# Reading a nanobody interface with a killer suppression protein

The target is the system killer suppression protein from Alphaproteobacteria, or possibly one domain of it. The site spans a strand near its N-terminus, neighbouring helices and adjoining loops.

Target sequence: MELDFSSKKLRRQMESEAELKKAFGQLAKPIQMRLGVLANAPTLADVPRTPPERCHELKMNLAGRFAVVLKDNWRLIFRPDHQPVPTKEDGGIDPLRVTAIMIEAVDDYHGK

Starting nanobody sequence: EVQLLESGGGLVQPGGSLRLSCAASGFSLFYYAMSWVRQAPGKGPEWVSGIFGPLGDTYYADSVKGRFTISRDNSKNTLYLQMNSLRAEDTAVYYCARLFRSRSTGEPTINYRGQGTLVTVSS

Here is the predicted structure of the unmutated complex.
């Protein structure tokens, strides 16, 4: 998929192995691998829902955002980068039509 | 706005060397599967070499193994092909390509391609 970043800072942090290590330490390698999977997937539907990625849609105030697992509770958070966001007939996001995403954060998700 | 611009082609004698460059814009090439493909006059396209995933695993066609080296410089967003021990059979237009995984087959498929750079190996 086409990857974009929500800020110039985040883009710079994630543009090379050296910048990833500087910004994220032990999470650098997981982030690098997950971004590679996201970049190579043709659609959001093609991102593994199984380990290690466990791609899933977030709940409540983060509905419409997605996460992949990095390490432990750490997540890479992103959203469909479409206007409008592709939807199924039931109004849910249609992952088969998501071909671009916005990387928003690395966050320590606690399951709430 | 994805763009790939190849350069570094030219005329070289057999046994010579060239380094091809591919400047990428509109994306960070660090995360994408990238490849060199060539097309000789009157022939179909031939895959030459690839660098896959952020771990940077490299792959080569049997015809170029040991002679060609694919690499990337993420700070310049540029892909390279170092071509050594060139032969007349290496004469072709060389294309830089960004790949993605096919949904149906799981195999690499060309997503974007540059205009190419001509390499001529002749005595």
């Amino acid at each position: 998929m086409e990857l974009d970043f929500s800020s110039k800072k985040l883009r710079r942090q994630m543009e090379s192995e050296a910048e990833l290590k500087k910004a994220f330490g032990q999470l650098a390698k997981p982030i690098q691998m997950r971004l590679g999977v996201l970049a190579n997937a043709p659609t959001l539907a093609d991102v593994p829902r199984t380990p290690p990625e466990r791609c899933h849609e977030l709940k409540m105030n983060l509905a419409g955002r997605f996460a992949v697992v990095l390490k432990d509770n750490w997540r890479l958070i992103f959203r469909p980068d479409h206007q409008p966001v592709p939807t199924k007939e039931d109004g849910g996001i249609d992952p088969l039509r998501v071909t671009a995403i916005m990387i928003e954060a690395v966050d320590d998700y606690h399951g709430k | 706005e994805v763009q790939l611009l190849e350069s570094g082609g030219g005329l070289v004698q057999p046994g010579g060397s060239l380094r091809l460059s591919c400047a990428a814009s509109g994306f960070s090439l660090f995360y994408y599967a990238m490849s060199w493909v060539r097309q000789a006059p009157g022939k179909g396209p031939e895959w030459v070499s690839g660098i896959f995933g952020p771990l940077g695993d490299t792959y080569y066609a049997d015809s170029v193994k040991g002679r060609f080296t694919i690499s990337r410089d993420n700070s310049k967003n540029t892909l390279y092909l170092q071509m050594n021990s060139l032969r007349a059979e290496d004469t072709a237009v060389y294309y830089c390509a960004r790949l993605f995984r096919s949904r149906s087959t799981g195999e690499p498929t060309i997503n974007y391609r540059g205009q190419g750079t001509l390499v001529t190996v002749s005595s």

Every structure and binding effect here is computed rather than measured. Residues are numbered sequentially along each chain, without an antibody numbering scheme. Each design is made from, and compared with, the best design so far, which at first is the starting nanobody.

## The target's strand and central helix

Binder R98, in CDR3, forms a salt bridge with E2 on the target's strand. Does the R98N variant retain, exceed or fall short of the starting design's predicted binding?

Result: It falls short, and no reliable bound arrangement emerges. Asparagine is shorter and uncharged, so it probably cannot replace the pairing with glutamate.

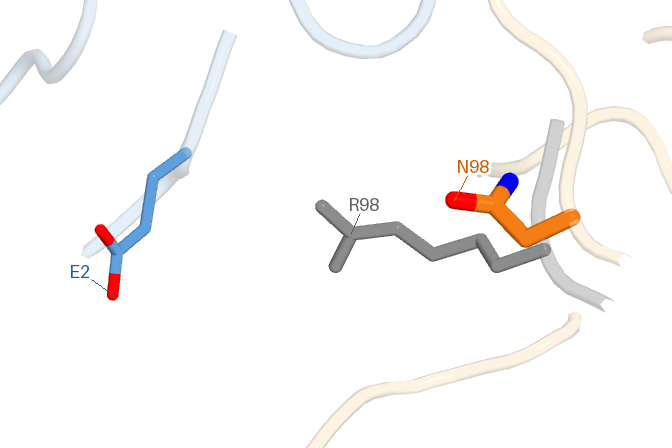
R98N beside target E2, with the old side chain gray, the new one orange and the target's residues blue. Only one of the repeated predictions is pictured each time, with dashes for its possible hydrogen bonds; some don't hold up in repeat predictions, and the text doesn't count them.

Binder P54, in CDR2, rests against target Q32, M33 and G36, and its backbone hydrogen-bonds to Q32. Binder R103, in CDR3, touches target P42 and makes a salt bridge with D46. Would P54V/R103A help or hurt the interaction?

Result: It is predicted to help, and both substitutions are carried forward. V54 touches target Q32 and A103 touches D46, while binder Y31 trades target Q32 for L3 and F5. That hydrophobic contact may outweigh the lost polar bonds, but neither substitution can be credited alone.

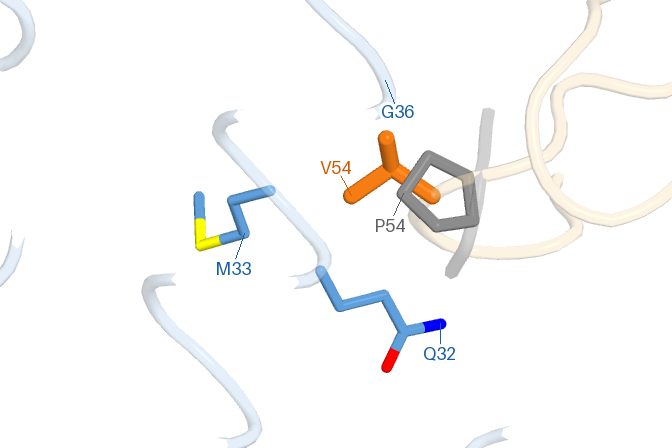
P54V with target Q32, M33 and G36.

## The aromatic residues of CDR1

Binder Y31 lies among target L3, F5, M14 and L35 and hydrogen-bonds to the M14 backbone. Is binding preserved, improved or reduced following Y31M?

Result: Predicted binding is greatly reduced, and the nanobody cannot be placed with confidence. Methionine is hydrophobic, but this patch seems to need tyrosine's ring, its hydroxyl or both.

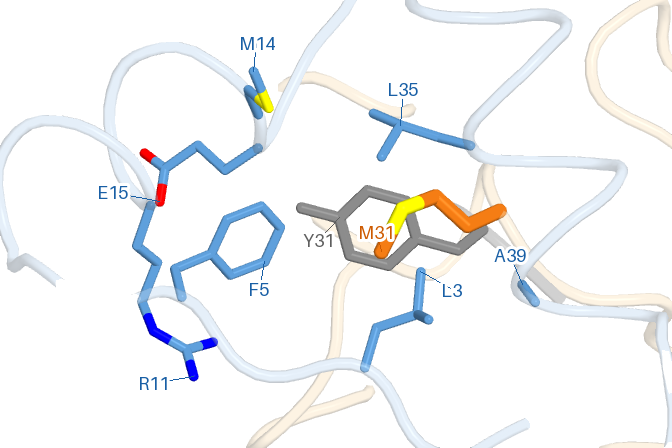
Y31M with target residues including L3, F5, M14 and L35.

On one side of Y31, binder F30 lies against target E15, S16, E17, L20 and Q32. On the other, binder Y32 touches target A39 and hydrogen-bonds to the backbone of M1 and L3. Is it true that F30R/Y31I/Y32Q would leave binding unaffected?

Result: No, predicted binding drops sharply, with no dependable complex. Three rings disappear together, probably taking much of the loop's fit with them, though their shares cannot be separated here.

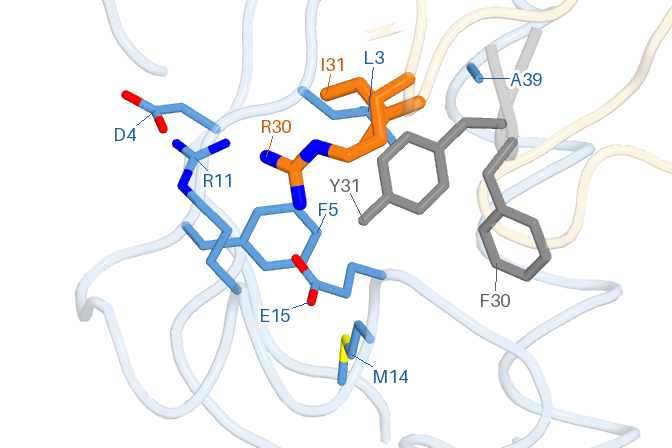
Y31I and F30R with target residues including L3, F5, M14 and E15.

Now consider binder F30 alone, with its ring spanning target E15, S16, E17, L20 and Q32. Does F30M compromise binding?

Result: Yes, modelled binding is compromised. M30 keeps only target S16 and Q32. Binder Y31 exchanges target L3 and F5 for Q32, and binder A33 loses its backbone hydrogen bond to target N40. The ring may therefore help position the whole loop.

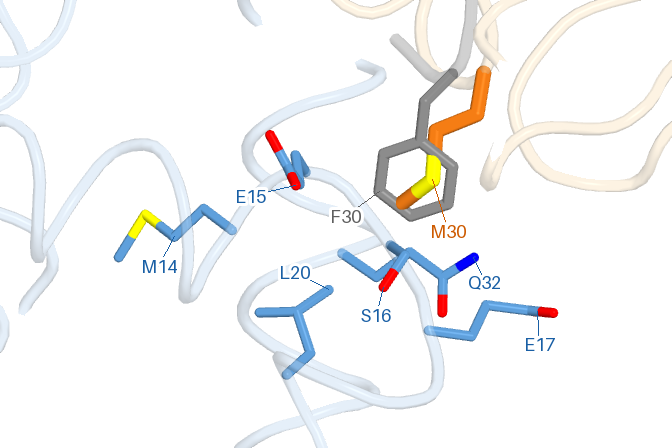
F30M with target M14, E15, S16, E17, L20 and Q32.

## Around the target's N-terminus

Return to the salt bridge between binder R98 and target E2. Does the R98H variant retain, exceed or fall short of the binding of the best design so far?

Result: It falls far short in the prediction, and its placement is uncertain. Histidine is mostly neutral and, like asparagine, probably lacks the reach and charge that E2 favors.

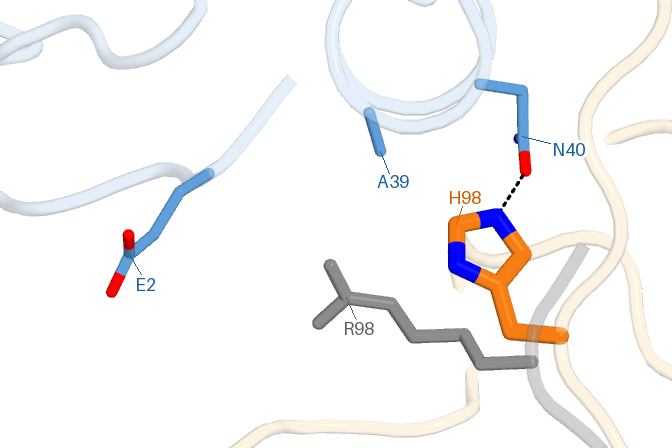
R98H with target E2, A39 and N40.

Binder Y32 reaches past target A39 to hydrogen-bond with the backbone of M1 and L3. Would Y32V help or hurt the interaction?

Result: It is predicted to hurt badly, leaving no trustworthy bound structure. Valine is short and has no hydroxyl, so those hydrogen bonds are presumably lost.

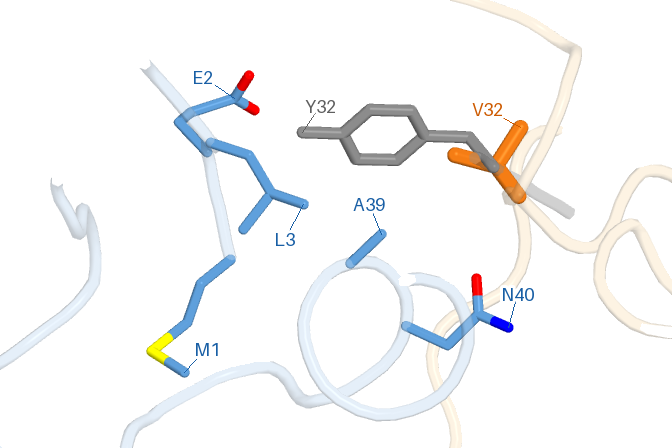
Y32V with target M1, E2, L3, A39 and N40.

Binder Y31 contacts target L3, F5, M14 and L35, whereas binder L99, in CDR3, only grazes target N40. Is binding preserved, improved or reduced following Y31V/L99Y?

Result: Computed binding is greatly reduced, with no clear docking arrangement. Losing Y31 could be enough, given Y31M, but the added bulk at 99 may contribute.

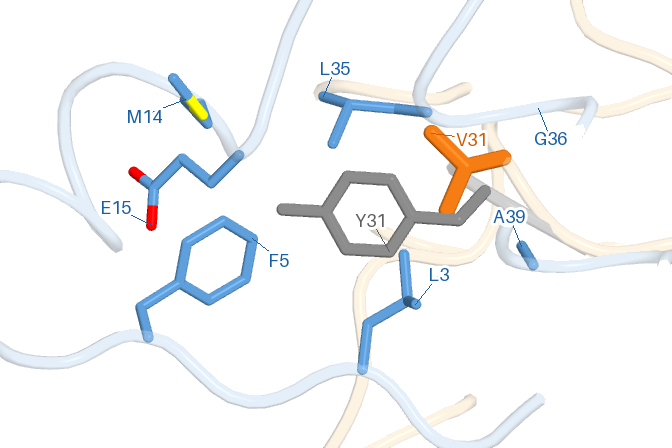
Y31V with target residues including L3, F5, M14 and L35.

## CDR2 and the central helix

Binder V54 sits against target Q32. Is it true that V54Y would leave binding unaffected?

Result: No, binding is expected to drop steeply, and no convincing complex forms in the model. A large ring may not fit so close to the helix.

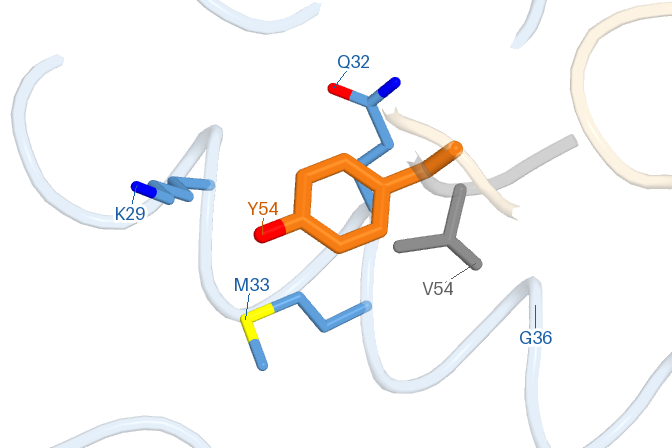
V54Y with target K29, Q32, M33 and G36.

Binder Y32 bonds to the target's M1 and L3 backbone, binder V54 touches target Q32, and binder N111, in CDR3, brushes target E2. Does Y32V/V54N/N111K compromise binding?

Result: Yes, predicted binding is compromised. V32 only skims target A39 and N40, and binder Y31 loses its hydrogen bond to target M14. Meanwhile, N54 contacts target K29, Q32 and M33, bonding through its backbone to Q32, and K111 forms a salt bridge with target E2. Binder R98 and Y112 gain hydrogen bonds to the target's A39 backbone and E2, respectively. These gains may explain why the setback is smaller than with Y32V alone.

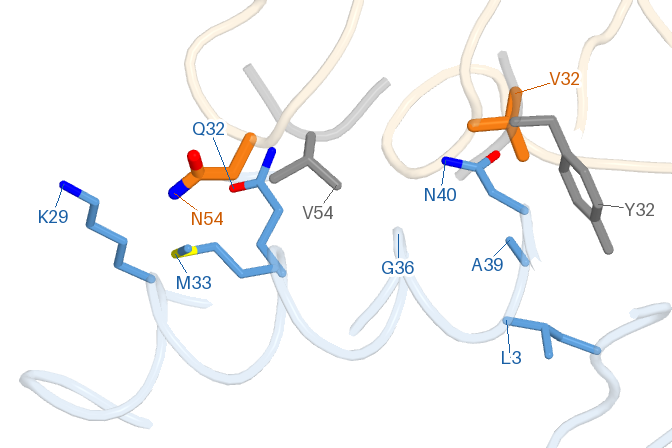
V54N and Y32V with target residues including K29, Q32, M33, A39 and N40.

While binder V54 meets target Q32, binder R101 in CDR3 shares a backbone-to-backbone hydrogen bond with target N40. Does V54K/R101T retain, exceed or fall short of the binding of the best design so far?

Result: It is predicted to fall far short, with no reliable placement. Long, charged lysine may suit the helix face poorly, or threonine may disturb CDR3; this design cannot distinguish the two.

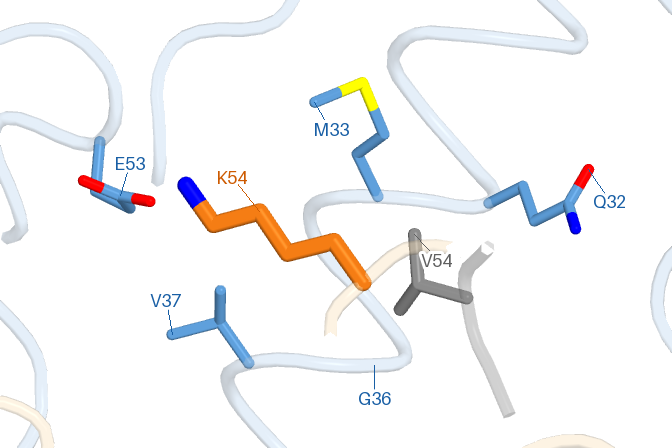
V54K with target Q32, M33, G36, V37 and E53.

## The CDR3 and CDR1 sides of the site

Binder S104, in CDR3, makes no consistent contact with the target. Would S104Y help or hurt the interaction?

Result: It helps in the prediction and is carried forward with P54V/R103A. Y104 rests against target D46, suggesting that the larger side chain reaches surface that serine cannot.

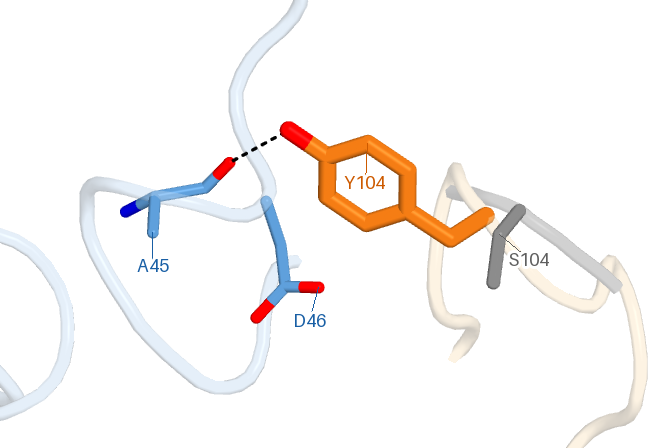
S104Y with target A45 and D46.

Binder F30 touches two target glutamates, E15 and E17, as well as S16, L20 and Q32. Is binding preserved, improved or reduced following F30R?

Result: Modelled binding is greatly reduced, and the complex is poorly defined. Despite the nearby acids, this surface apparently favors a flat, nonpolar ring over a positive charge.

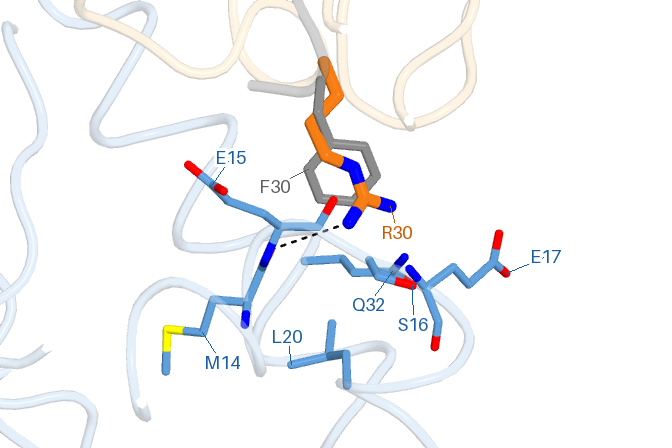
F30R with target M14, E15, S16, E17, L20 and Q32.

Binder Y32 combines contact at target A39 with hydrogen bonds to the M1 and L3 backbone. Is it true that Y32H would leave binding unaffected?

Result: No, predicted binding drops. H32 still touches A39 but loses the hydrogen bonds, probably because its smaller ring cannot span the distance.

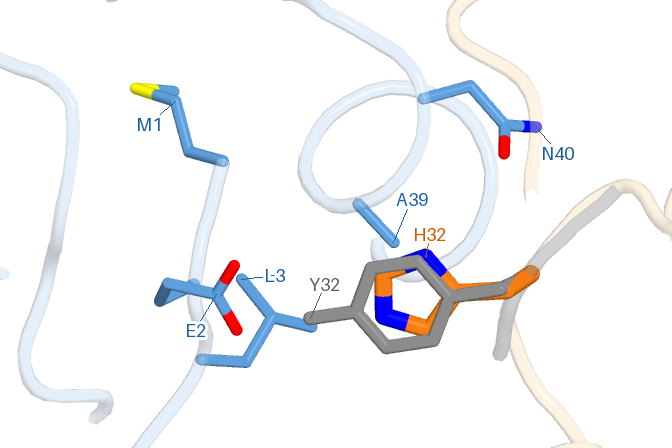
Y32H with target M1, E2, L3, A39 and N40.

Apart from L20, the target residues around binder F30 are polar: E15, S16, E17 and Q32. Does F30N compromise binding?

Result: Yes, computed binding is severely compromised, without a credible bound arrangement. Polar residues also offer carbon surfaces for packing, and small, polar asparagine probably covers them poorly.

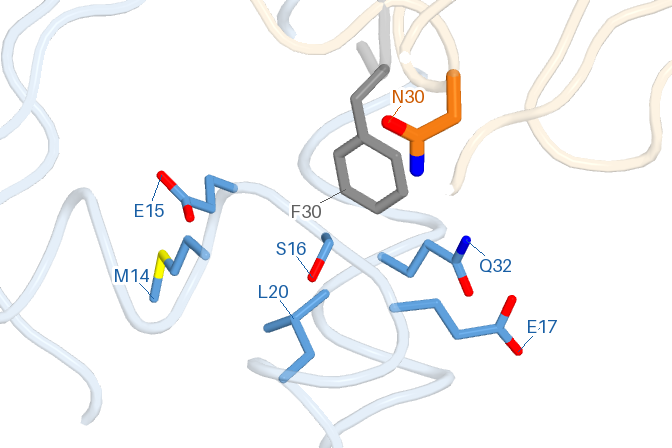
F30N with target M14, E15, S16, E17, L20 and Q32.

In the binder's CDR3, R101 bonds backbone to backbone with target N40, S102 lightly touches target D46, and E107 has no lasting target contact. Does R101V/S102N/E107R retain, exceed or fall short of the binding of the best design so far?

Result: It is predicted to exceed it by a wide margin, and all three substitutions are carried forward. V101 keeps the backbone bond and also nestles against N40, while N102 and R107 have no steady target partner. Valine might stiffen the loop, but the contacts hardly explain so large a gain, and no substitution is isolated.

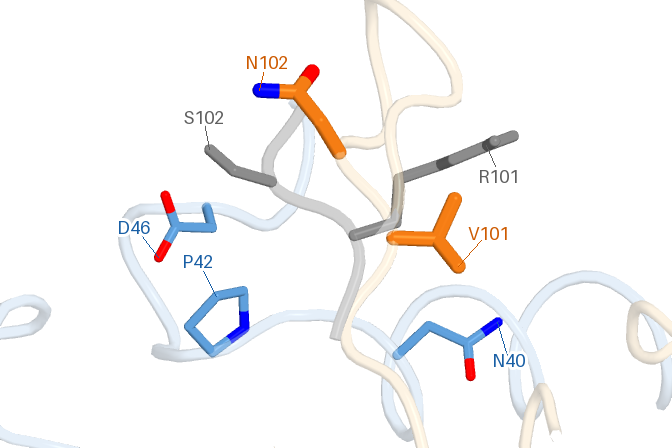
R101V and S102N with target N40, P42 and D46.

With this altered CDR3, binder F30 still lies against target E15, S16, E17, L20 and Q32. Would F30N help or hurt in this setting?

Result: It is again predicted to hurt greatly, leaving the nanobody's position uncertain. The CDR3 changes apparently cannot make up for the missing ring.

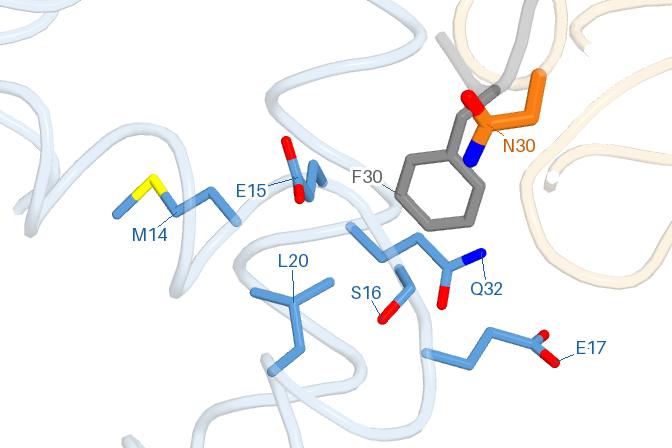
F30N laid onto the earlier design's pose, with target M14, E15, S16, E17, L20 and Q32.

Binder F30 covers that same patch, binder V54 now touches target Q32 and M33, and binder R98 pairs with target E2. Is binding preserved, improved or reduced following F30M/V54I/R98M?

Result: Predicted binding is greatly reduced, with no dependable structure to inspect. F30M is unfavorable alone, and M98 cannot form a salt bridge, so both probably contribute. The effect of V54I is unknown.

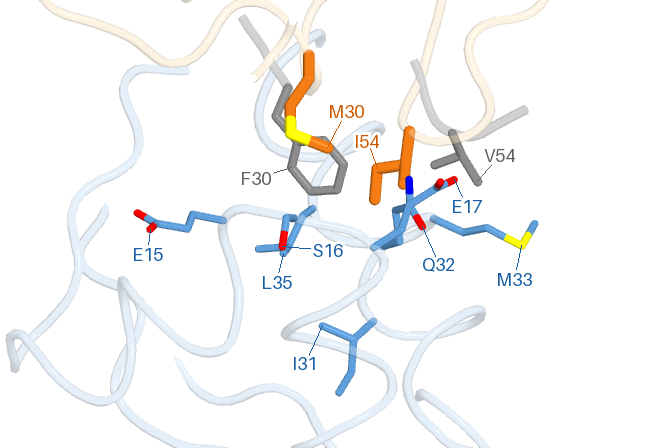
F30M and V54I laid onto the earlier design's pose, with target residues including E15, S16, E17, Q32 and M33.

## The whole interface

The best design overall is P54V/R101V/S102N/R103A/S104Y/E107R. Its predicted binding is far better than that of the start, and its interface is modelled with confidence.

Its sequence: EVQLLESGGGLVQPGGSLRLSCAASGFSLFYYAMSWVRQAPGKGPEWVSGIFGVLGDTYYADSVKGRFTISRDNSKNTLYLQMNSLRAEDTAVYYCARLFVNAYTGRPTINYRGQGTLVTVSS

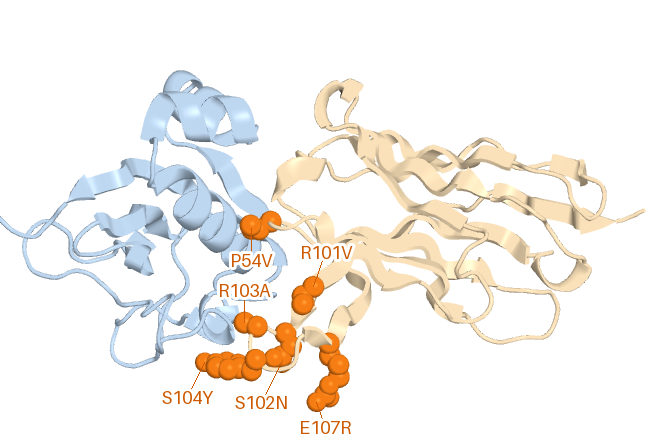
The final complex, with the target pale blue, the binder pale orange and side chains that differ from the start as orange spheres.

What does this target want from a binder? The predictions favor three aromatic residues in CDR1: F30 against the target's E15 to L20 stretch, Y31 on the hydrophobic patch and bonded to the M14 backbone, and Y32 reaching the backbone of M1 and L3. They also favor long, positive R98 opposite target E2, with the backbones of binder A33 and V101 bonded to target N40.

Around this core, the favored design has a compact valine at binder position 54, F100 against target A41 and P42, and A103 and Y104, both now against target P48. Tyrosine at 104 has support on its own, whereas the other retained substitutions are supported only in groups.

The predictions argue against replacing the CDR1 aromatics with smaller, aliphatic or charged side chains, removing the charge at 98, or placing a bulky ring, and perhaps a lysine, at 54. They favor keeping that core intact while varying CDR3 between positions 101 and 107.